# Editing a nanobody against an anti-sigma factor antagonist

Target, an anti-sigma factor antagonist from Actinomycetota: MMLGITEQFRDKWVLLQISGEIDMATGPELRQRIVQYVQEGHLHIILDLAKVDFIDSTGLGVLIGGLKRTRSHGGDLQCIGLSESLKEMFKLTGLDAVLTEKDV

Starting nanobody, numbered sequentially: EVQLVESGGGLVQAGGSLRLSCAASGFTSPDQIVTWYRQAPGKEREWVAAIVDESDPVYADSVKGRFTISRDNSKNTVYLQMNSLKPEDTAVYYCNVLEVDPNDRASFYWGQGTQVTVSS

Predicted complex (target, then binder):
């Protein structure tokens, strides 16, 4: 199983449009992609989750790891396009505070 | 077993100050993301301040300049210093902790909350 990932550059941000499920099977691919962007100096990442219908605890861990990696280098990671079920999951887990769009 | 204990709430006059504490134990990772949330009667729970790592904390616009979040790693405790309190800050305050294990599995924890009441 593989994720669909499409990249676009918008000023300092890299926008990644993700499709599929983010879980134990697919999460390593997303983690590796985020590591690569940070190593290449792309420290501001937006994940567009409009076509993601499921994220398990490993998928959430990859997102949190990406947030910490980008912020430790002076960047940030944000998620947009969340379905209503993903929005509720983010609120219930406390991820809305750190993974949704913020004023900088 | 992971445990979170909030303390420091109480009744205070507008313009006053309180310091909330979130004491954490039982975590398997030394680095956690800690966020303070609050919930006023009849409203949805909202985040107010977060520490992600060693970088600058994040604050909600409604509390910027008045609240300061800080961490004491020697005590596994996160604090919320609340200054210039207003009646609209009245709420139950909760701490939330996120940790990720070496296999990328996320875990989430909430405390029971501590009541803050700001009288005019």
């Amino acid at each position: 199983m593989m994720l669909g990932i499409t990249e676009q550059f918008r000023d300092k941000w890299v926008l990644l449009q993700i499709s599929g499920e983010i879980d134990m099977a697919t999460g390593p691919e997303l983690r590796q992609r985020i590591v690569q962007y940070v190593q290449e100096g792309h420290l501001h990442i937006i994940l567009d989750l409009a076509k993601v219908d499921f994220i398990d605890s490993t998928g959430l861990g990859v997102l949190i790891g990406g947030l910490k990696r980008t912020r430790s280098h002076g960047g940030d990671l944000q998620c947009i396009g969340l379905s209503e079920s993903l929005k509720e999951m983010f609120k219930l887990t406390g991820l809305d505070a750190v993974l949704t769009e913020k004023d900088v | 077993e992971v445990q979170l204990v909030e303390s420091g709430g109480g009744l205070v006059q507008a313009g006053g100050s309180l310091r909330l504490s979130c004491a954490a134990s039982g975590f398997t990772s030394p680095d956690q993301i800690v966020t303070w949330y609050r919930q006023a009667p009849g409203k949805e729970r909202e985040w107010v301040a977060a520490i992600v790592d060693e970088s600058d904390p994040v604050y909600a616009d409604s509390v910027k300049g008045r609240f300061t979040i800080s961490r004491d790693n020697s005590k596994n405790t996160v604090y919320l210093q609340m200054n210039s309190l207003k009646p609209e800050d009245t709420a139950v305050y909760y701490c939330n902790v996120l940790e990720v294990d070496p296999n990328d599995r996320a875990s989430f924890y909430w405390g029971q909350g501590t009541q803050v009441t700001v009288s005019s």

All structures and effects were computed by a structure prediction model, and none was confirmed by experiment.

Step 1. I33S, in the binder's CDR1, was predicted to impair binding severely. Ile33 had rested against target Lys68, whereas serine hardly reached it. The small polar side chain probably gave up useful nonpolar contact with the lysine's carbon chain. The starting design remained the running best.

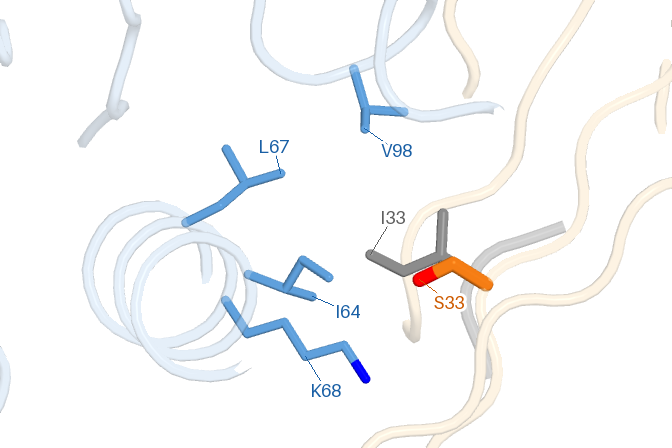
I33S beside target Ile64, Leu67, Lys68 and Val98, with the old side chain gray, the new one orange and target residues blue. Dashes in these pictures mark polar contacts in a single prediction; only those that persist from model to model count as bonds in the text.

Step 2. With D53Y, in CDR2, predicted affinity fell. Asp53 had only grazed target Lys68, Arg71 and Ser72. Tyrosine settled against Lys68, but binder Ile33 shifted from that lysine to target Val98, and binder Asp56 lost its backbone hydrogen bond to Arg71. The ring may have displaced more useful contacts than it made, and the edit was dropped.

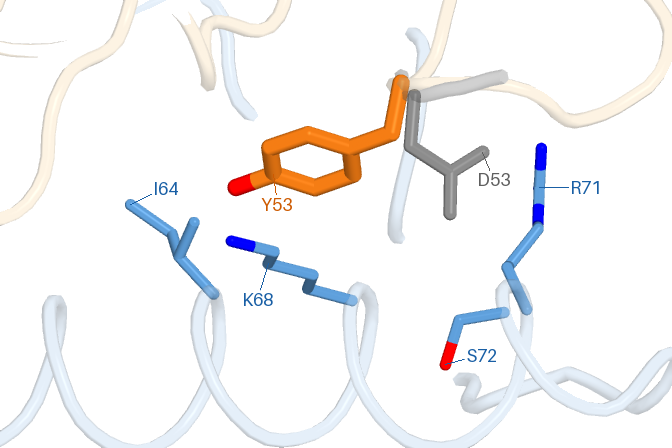
D53Y with target Ile64, Lys68, Arg71 and Ser72.

Step 3. I33W was predicted to be very harmful and was discarded. The complex could not be modelled reliably, so nothing showed what replaced the contact with target Lys68. Since both serine and tryptophan fared badly, this site seemed to suit a medium-sized hydrophobic side chain.

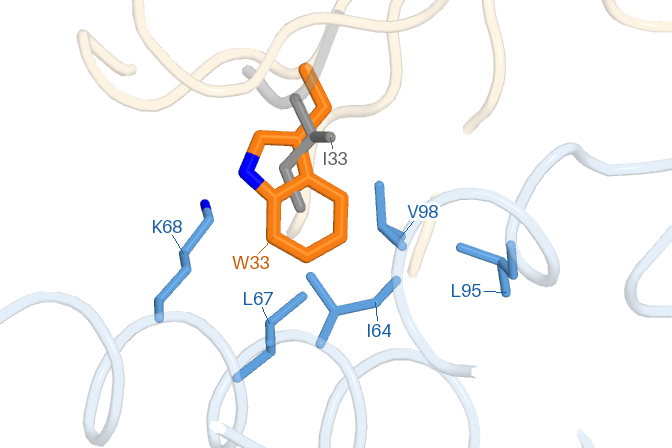
I33W among target Ile64, Leu67, Lys68, Leu95 and Val98.

Step 4. R105H, in CDR3, left predicted affinity about level. Arginine had brushed target Ser57 and Thr58, while histidine lay against Thr58 and hydrogen-bonded to it. The added bond brought no clear benefit, perhaps because it only replaced one to water. The running best kept Arg105.

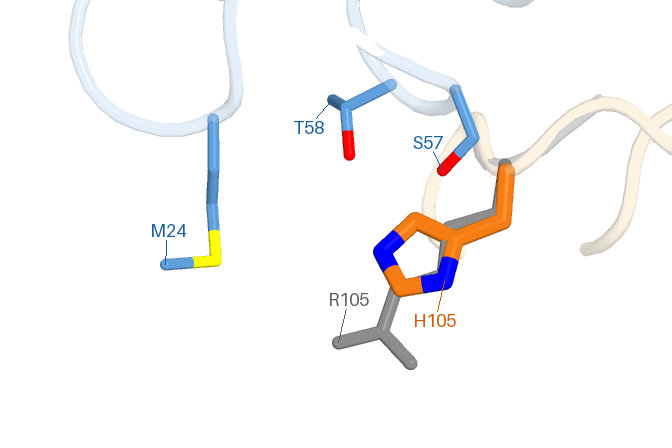
R105H near target Met24, Ser57 and Thr58.

Step 5. With A106L, in CDR3, predicted affinity rose. Leucine preserved alanine's backbone-to-backbone hydrogen bond with target Ser57 and its contact with Leu60, and also reached target Leu95. The longer side chain probably filled hydrophobic space between these helical leucines. Elsewhere, binder Asp31 gained a backbone hydrogen bond to target Lys68, and binder Ile33 met target Ile64. This design became the running best.

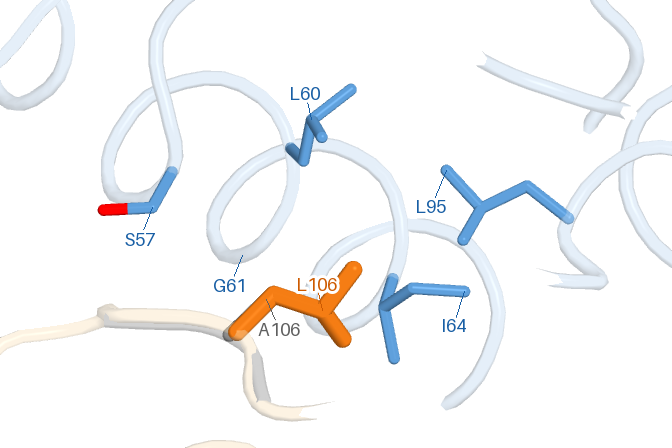
A106L with target Ser57, Leu60, Ile64 and Leu95.

Step 6. D53E/D104S/F108W was far inferior to the running best by the score. In CDR3, Asp104 had touched target Val62 and formed a salt bridge with Arg31; serine lost both and lay against Gly61. Binder Asp53, by now paired with target Arg71, switched to Lys68 as glutamate, while Trp108 kept phenylalanine's contact with target Thr93. Binder Asp31 and Ile33 lost contacts with Lys68, as did binder Val52 with target Leu67. Losing the Arg31 bridge was a plausible cost, but no edit was isolated, and none was kept.

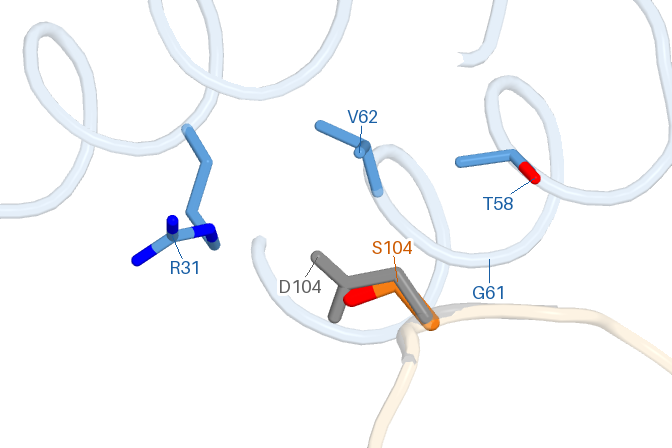
D104S with target Arg31, Thr58, Gly61 and Val62.

Step 7. F108V, in CDR3, was predicted to be harmless but no improvement. Valine leaned on target Thr93 as phenylalanine had, and the binder's framework Trp47 picked up target Asp96. An aromatic ring appeared dispensable here, though the running best retained Phe108.

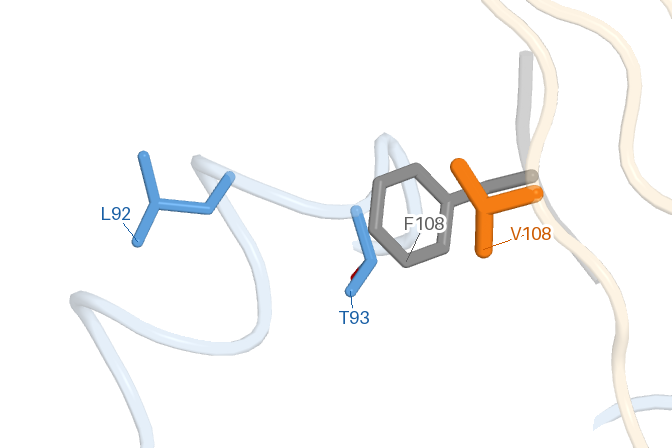
F108V beside target Leu92 and Thr93.

Step 8. Predicted affinity hardly moved with S107Y. Neither side chain at this CDR3 position made lasting contact with the target, which probably explained why the bulky ring was tolerated. Binder Leu106 added a contact with target Ile64 to no evident effect. The edit was not carried forward.

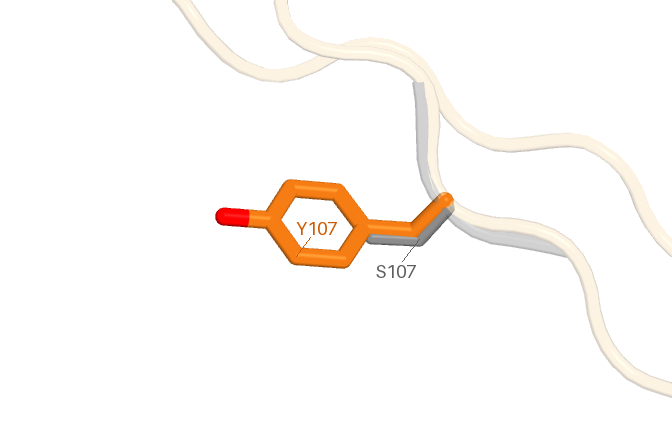
S107Y, with no target residue near enough to be drawn.

Step 9. T35G/N103D/R105K was predicted to impair binding and was dropped. In CDR1, Thr35 had sat against target Ala97, a contact glycine could not maintain, and binder Leu98 came away from target Leu95. In CDR3, Asp103 still only skimmed target Thr58, and Lys105 rested on it as arginine did in the running best. The lost packing pointed toward T35G, although that edit was not tested alone.

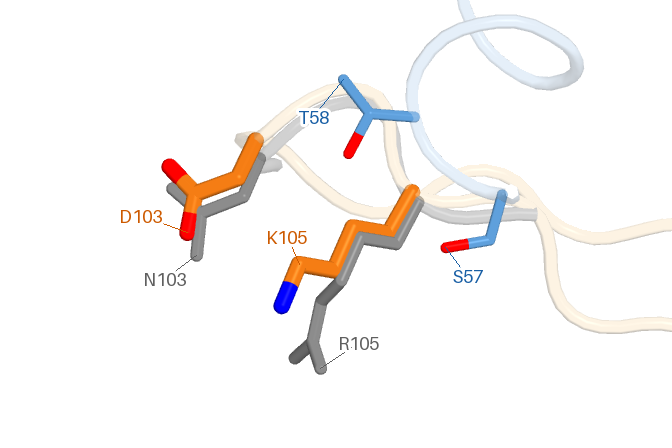
R105K and N103D near target Ser57 and Thr58.

Step 10. Predicted affinity fell sharply with D31P/D53S/N96F. Proline removed the salt bridge and backbone hydrogen bond between CDR1 Asp31 and target Lys68, and serine removed the salt bridge from Asp53 to target Arg71. In CDR3, Phe96 touched target Gly94 but lacked asparagine's hydrogen bond to the Thr93 backbone. Binder Ile33 also left target Ile64 and Lys68. Each edit cost a polar interaction, so any could have contributed, and all were discarded.

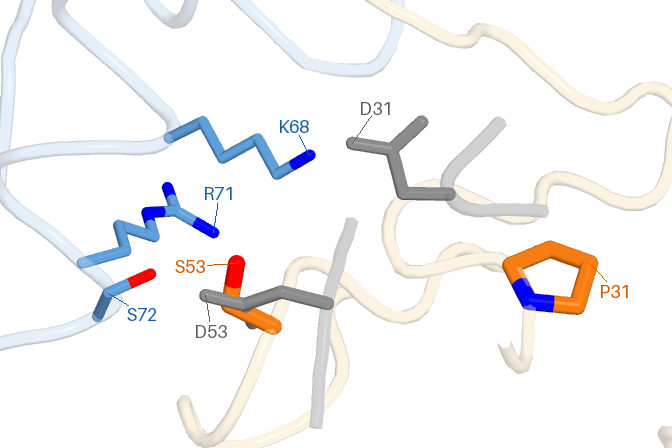
D53S and D31P with target Lys68, Arg71 and Ser72.

Step 11. R105T was predicted to be neutral. Threonine made only glancing contact with target Ser57 and Thr58, where arginine had rested on Thr58. That packing apparently contributed little, and the running best was unchanged.

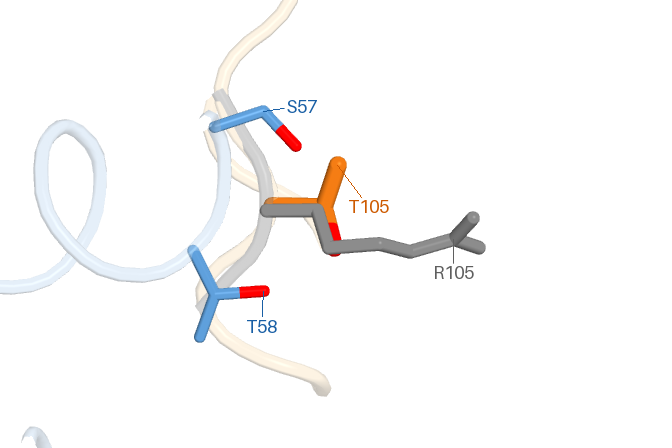
R105T beside target Ser57 and Thr58.

Step 12. Predicted affinity was lower with F108L, which was dropped. Leucine still touched target Thr93, but contacts shifted elsewhere. Binder Thr35 left target Ala97, binder Val100 left target Gly61, and binder Asp56 lost its hydrogen bond to target Arg71, while gains included binder Leu98 against target Ile64. Because the smaller valine had been tolerated, shape may have mattered more than size, but the local contacts did not explain the difference.

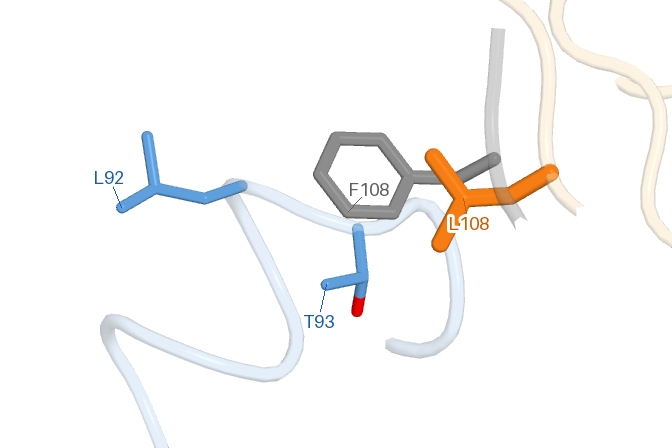
F108L beside target Leu92 and Thr93.

Step 13. N96F alone was predicted to be severely harmful and was not kept. Asn96 had hydrogen-bonded to the backbone of target Thr93, and with phenylalanine no trustworthy binding arrangement emerged. The ring cannot form that bond and may have crowded the target backbone. This edit could therefore have accounted for much of the loss in step 10.

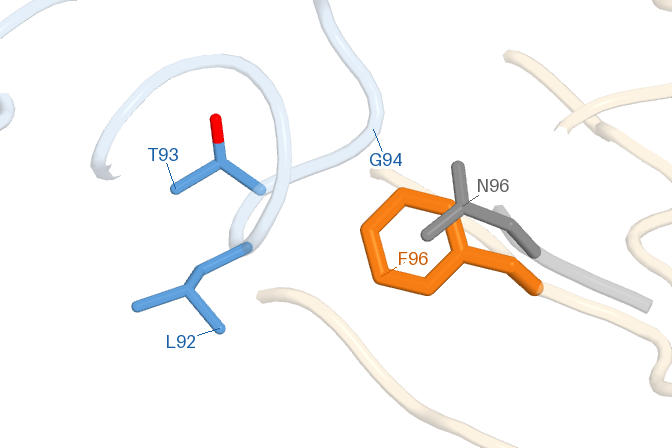
N96F with target Leu92, Thr93 and Gly94.

Step 14. V52D/R105L/L106H gave much lower predicted affinity and was discarded. The modelled complex was too uncertain for its contacts to be read. Previously, CDR2 Val52 had nestled against target Leu67, Arg71 and Val98, binder Arg105 against target Thr58, and binder Leu106 against target Leu60 and Leu95. Placing charged or polar groups in two largely hydrophobic sites was a likely cause.

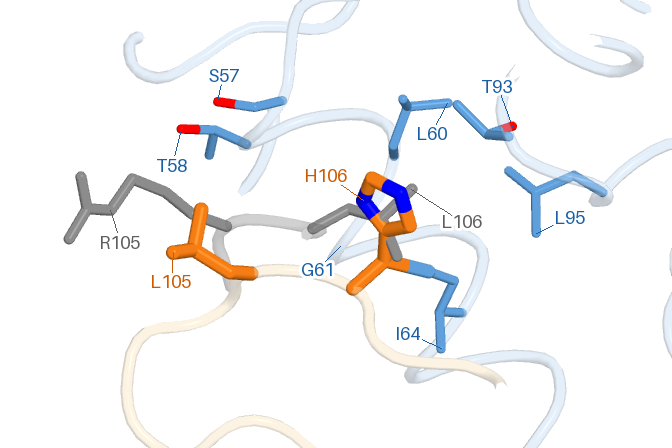
L106H and R105L with target Ser57, Thr58, Leu60, Ile64 and Leu95.

Step 15. By the score, D104E/R105S/L106A was far inferior, and the running best stood. Glu104 kept the salt bridge to target Arg31 but lost Val62, and Ser105 exchanged packing on target Thr58 for a hydrogen bond to Ser57. Ala106 no longer reached target Leu95, and CDR1 lost contacts with target Ile64 and Lys68. Reversing step 5 probably explained part of the fall, and the longer acid at 104 may have added to it.

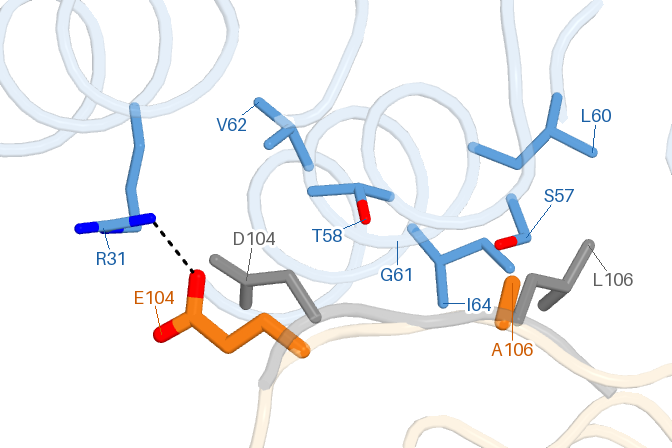
D104E and L106A with target Arg31, Ser57, Leu60 and Val62.

Step 16. R105L alone made no appreciable difference to predicted affinity and was not adopted. Leucine lay against target Ser57 instead of Thr58. Its tolerance suggested that the loss in step 14 came from V52D, L106H or both.

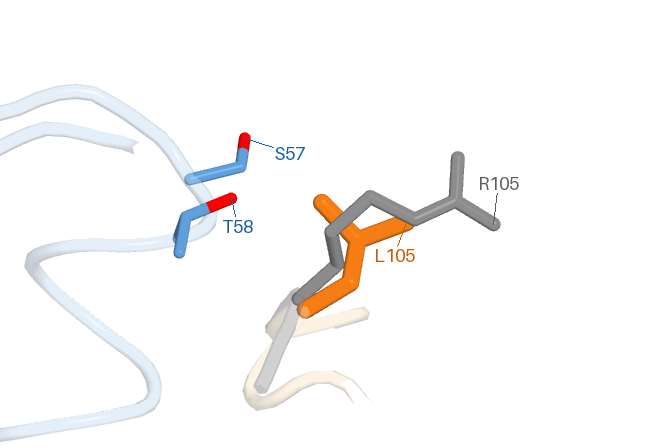
R105L beside target Ser57 and Thr58.

Step 17. V52I/V58K/E99K was predicted to improve binding and became the running best. In CDR2, Val58 had scarcely reached target Arg71, whereas lysine formed a salt bridge with target Glu101 and a hydrogen bond to the Ala97 backbone. Ile52 kept target Arg71 and Val98 but lost Leu67, and binder Asp56 traded its backbone hydrogen bond to Arg71 for a salt bridge. CDR3 position 99 had no lasting target contact before or after. Lys58 offered the likeliest explanation, although the edits were not separated.

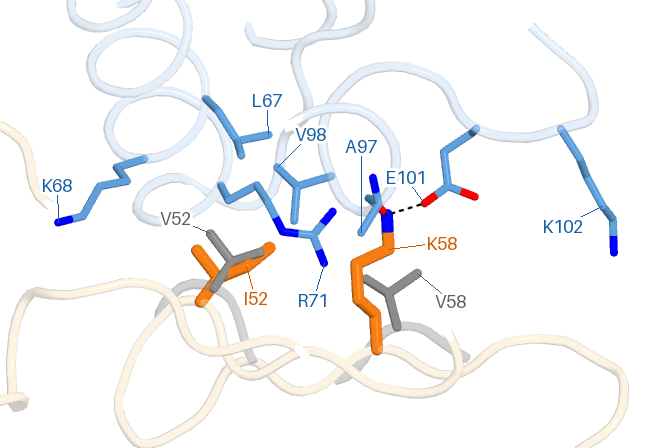
V52I and V58K with target Leu67, Arg71, Ala97, Val98 and Glu101.

The best design overall carried V52I/V58K/E99K/A106L, with higher predicted affinity than the start and a confidently modelled interface.

Final nanobody: EVQLVESGGGLVQAGGSLRLSCAASGFTSPDQIVTWYRQAPGKEREWVAAIIDESDPKYADSVKGRFTISRDNSKNTVYLQMNSLKPEDTAVYYCNVLKVDPNDRLSFYWGQGTQVTVSS

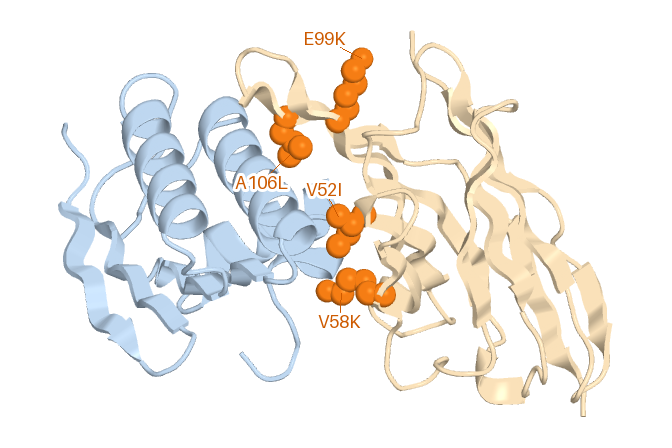
The whole final complex, with the target pale blue, the binder pale orange and side chains that differ from the start as orange spheres.

The predictions favored medium-sized hydrophobic side chains against the target's helices: binder Ile33 on Ile64 and Lys68, binder Leu106 on Leu60 and Leu95, and valine or isoleucine at binder position 52 on Arg71 and Val98. Around these, they favored complementary charges, with binder Asp104 facing target Arg31, Asp56 facing target Arg71 and probably Lys58 facing target Glu101. Binder Asp31 also engaged target Lys68, and Thr35 covered target Ala97. The target backbone from Leu92 to Gly94 suited hydrogen-bond donors, supplied by binder Asn96 and the unedited framework residues Tyr37 and Trp110.

Binder positions 105 and 107 tolerated the single edits tried, while 108 accepted valine but not leucine. The predictions disfavored a tiny or very bulky residue at 33 and the aromatic rings tried at 53 and 96. Less certainly, because the edits came in groups, they disfavored glycine at 35, polar side chains at 52 or 106, and replacing the aspartate at 104.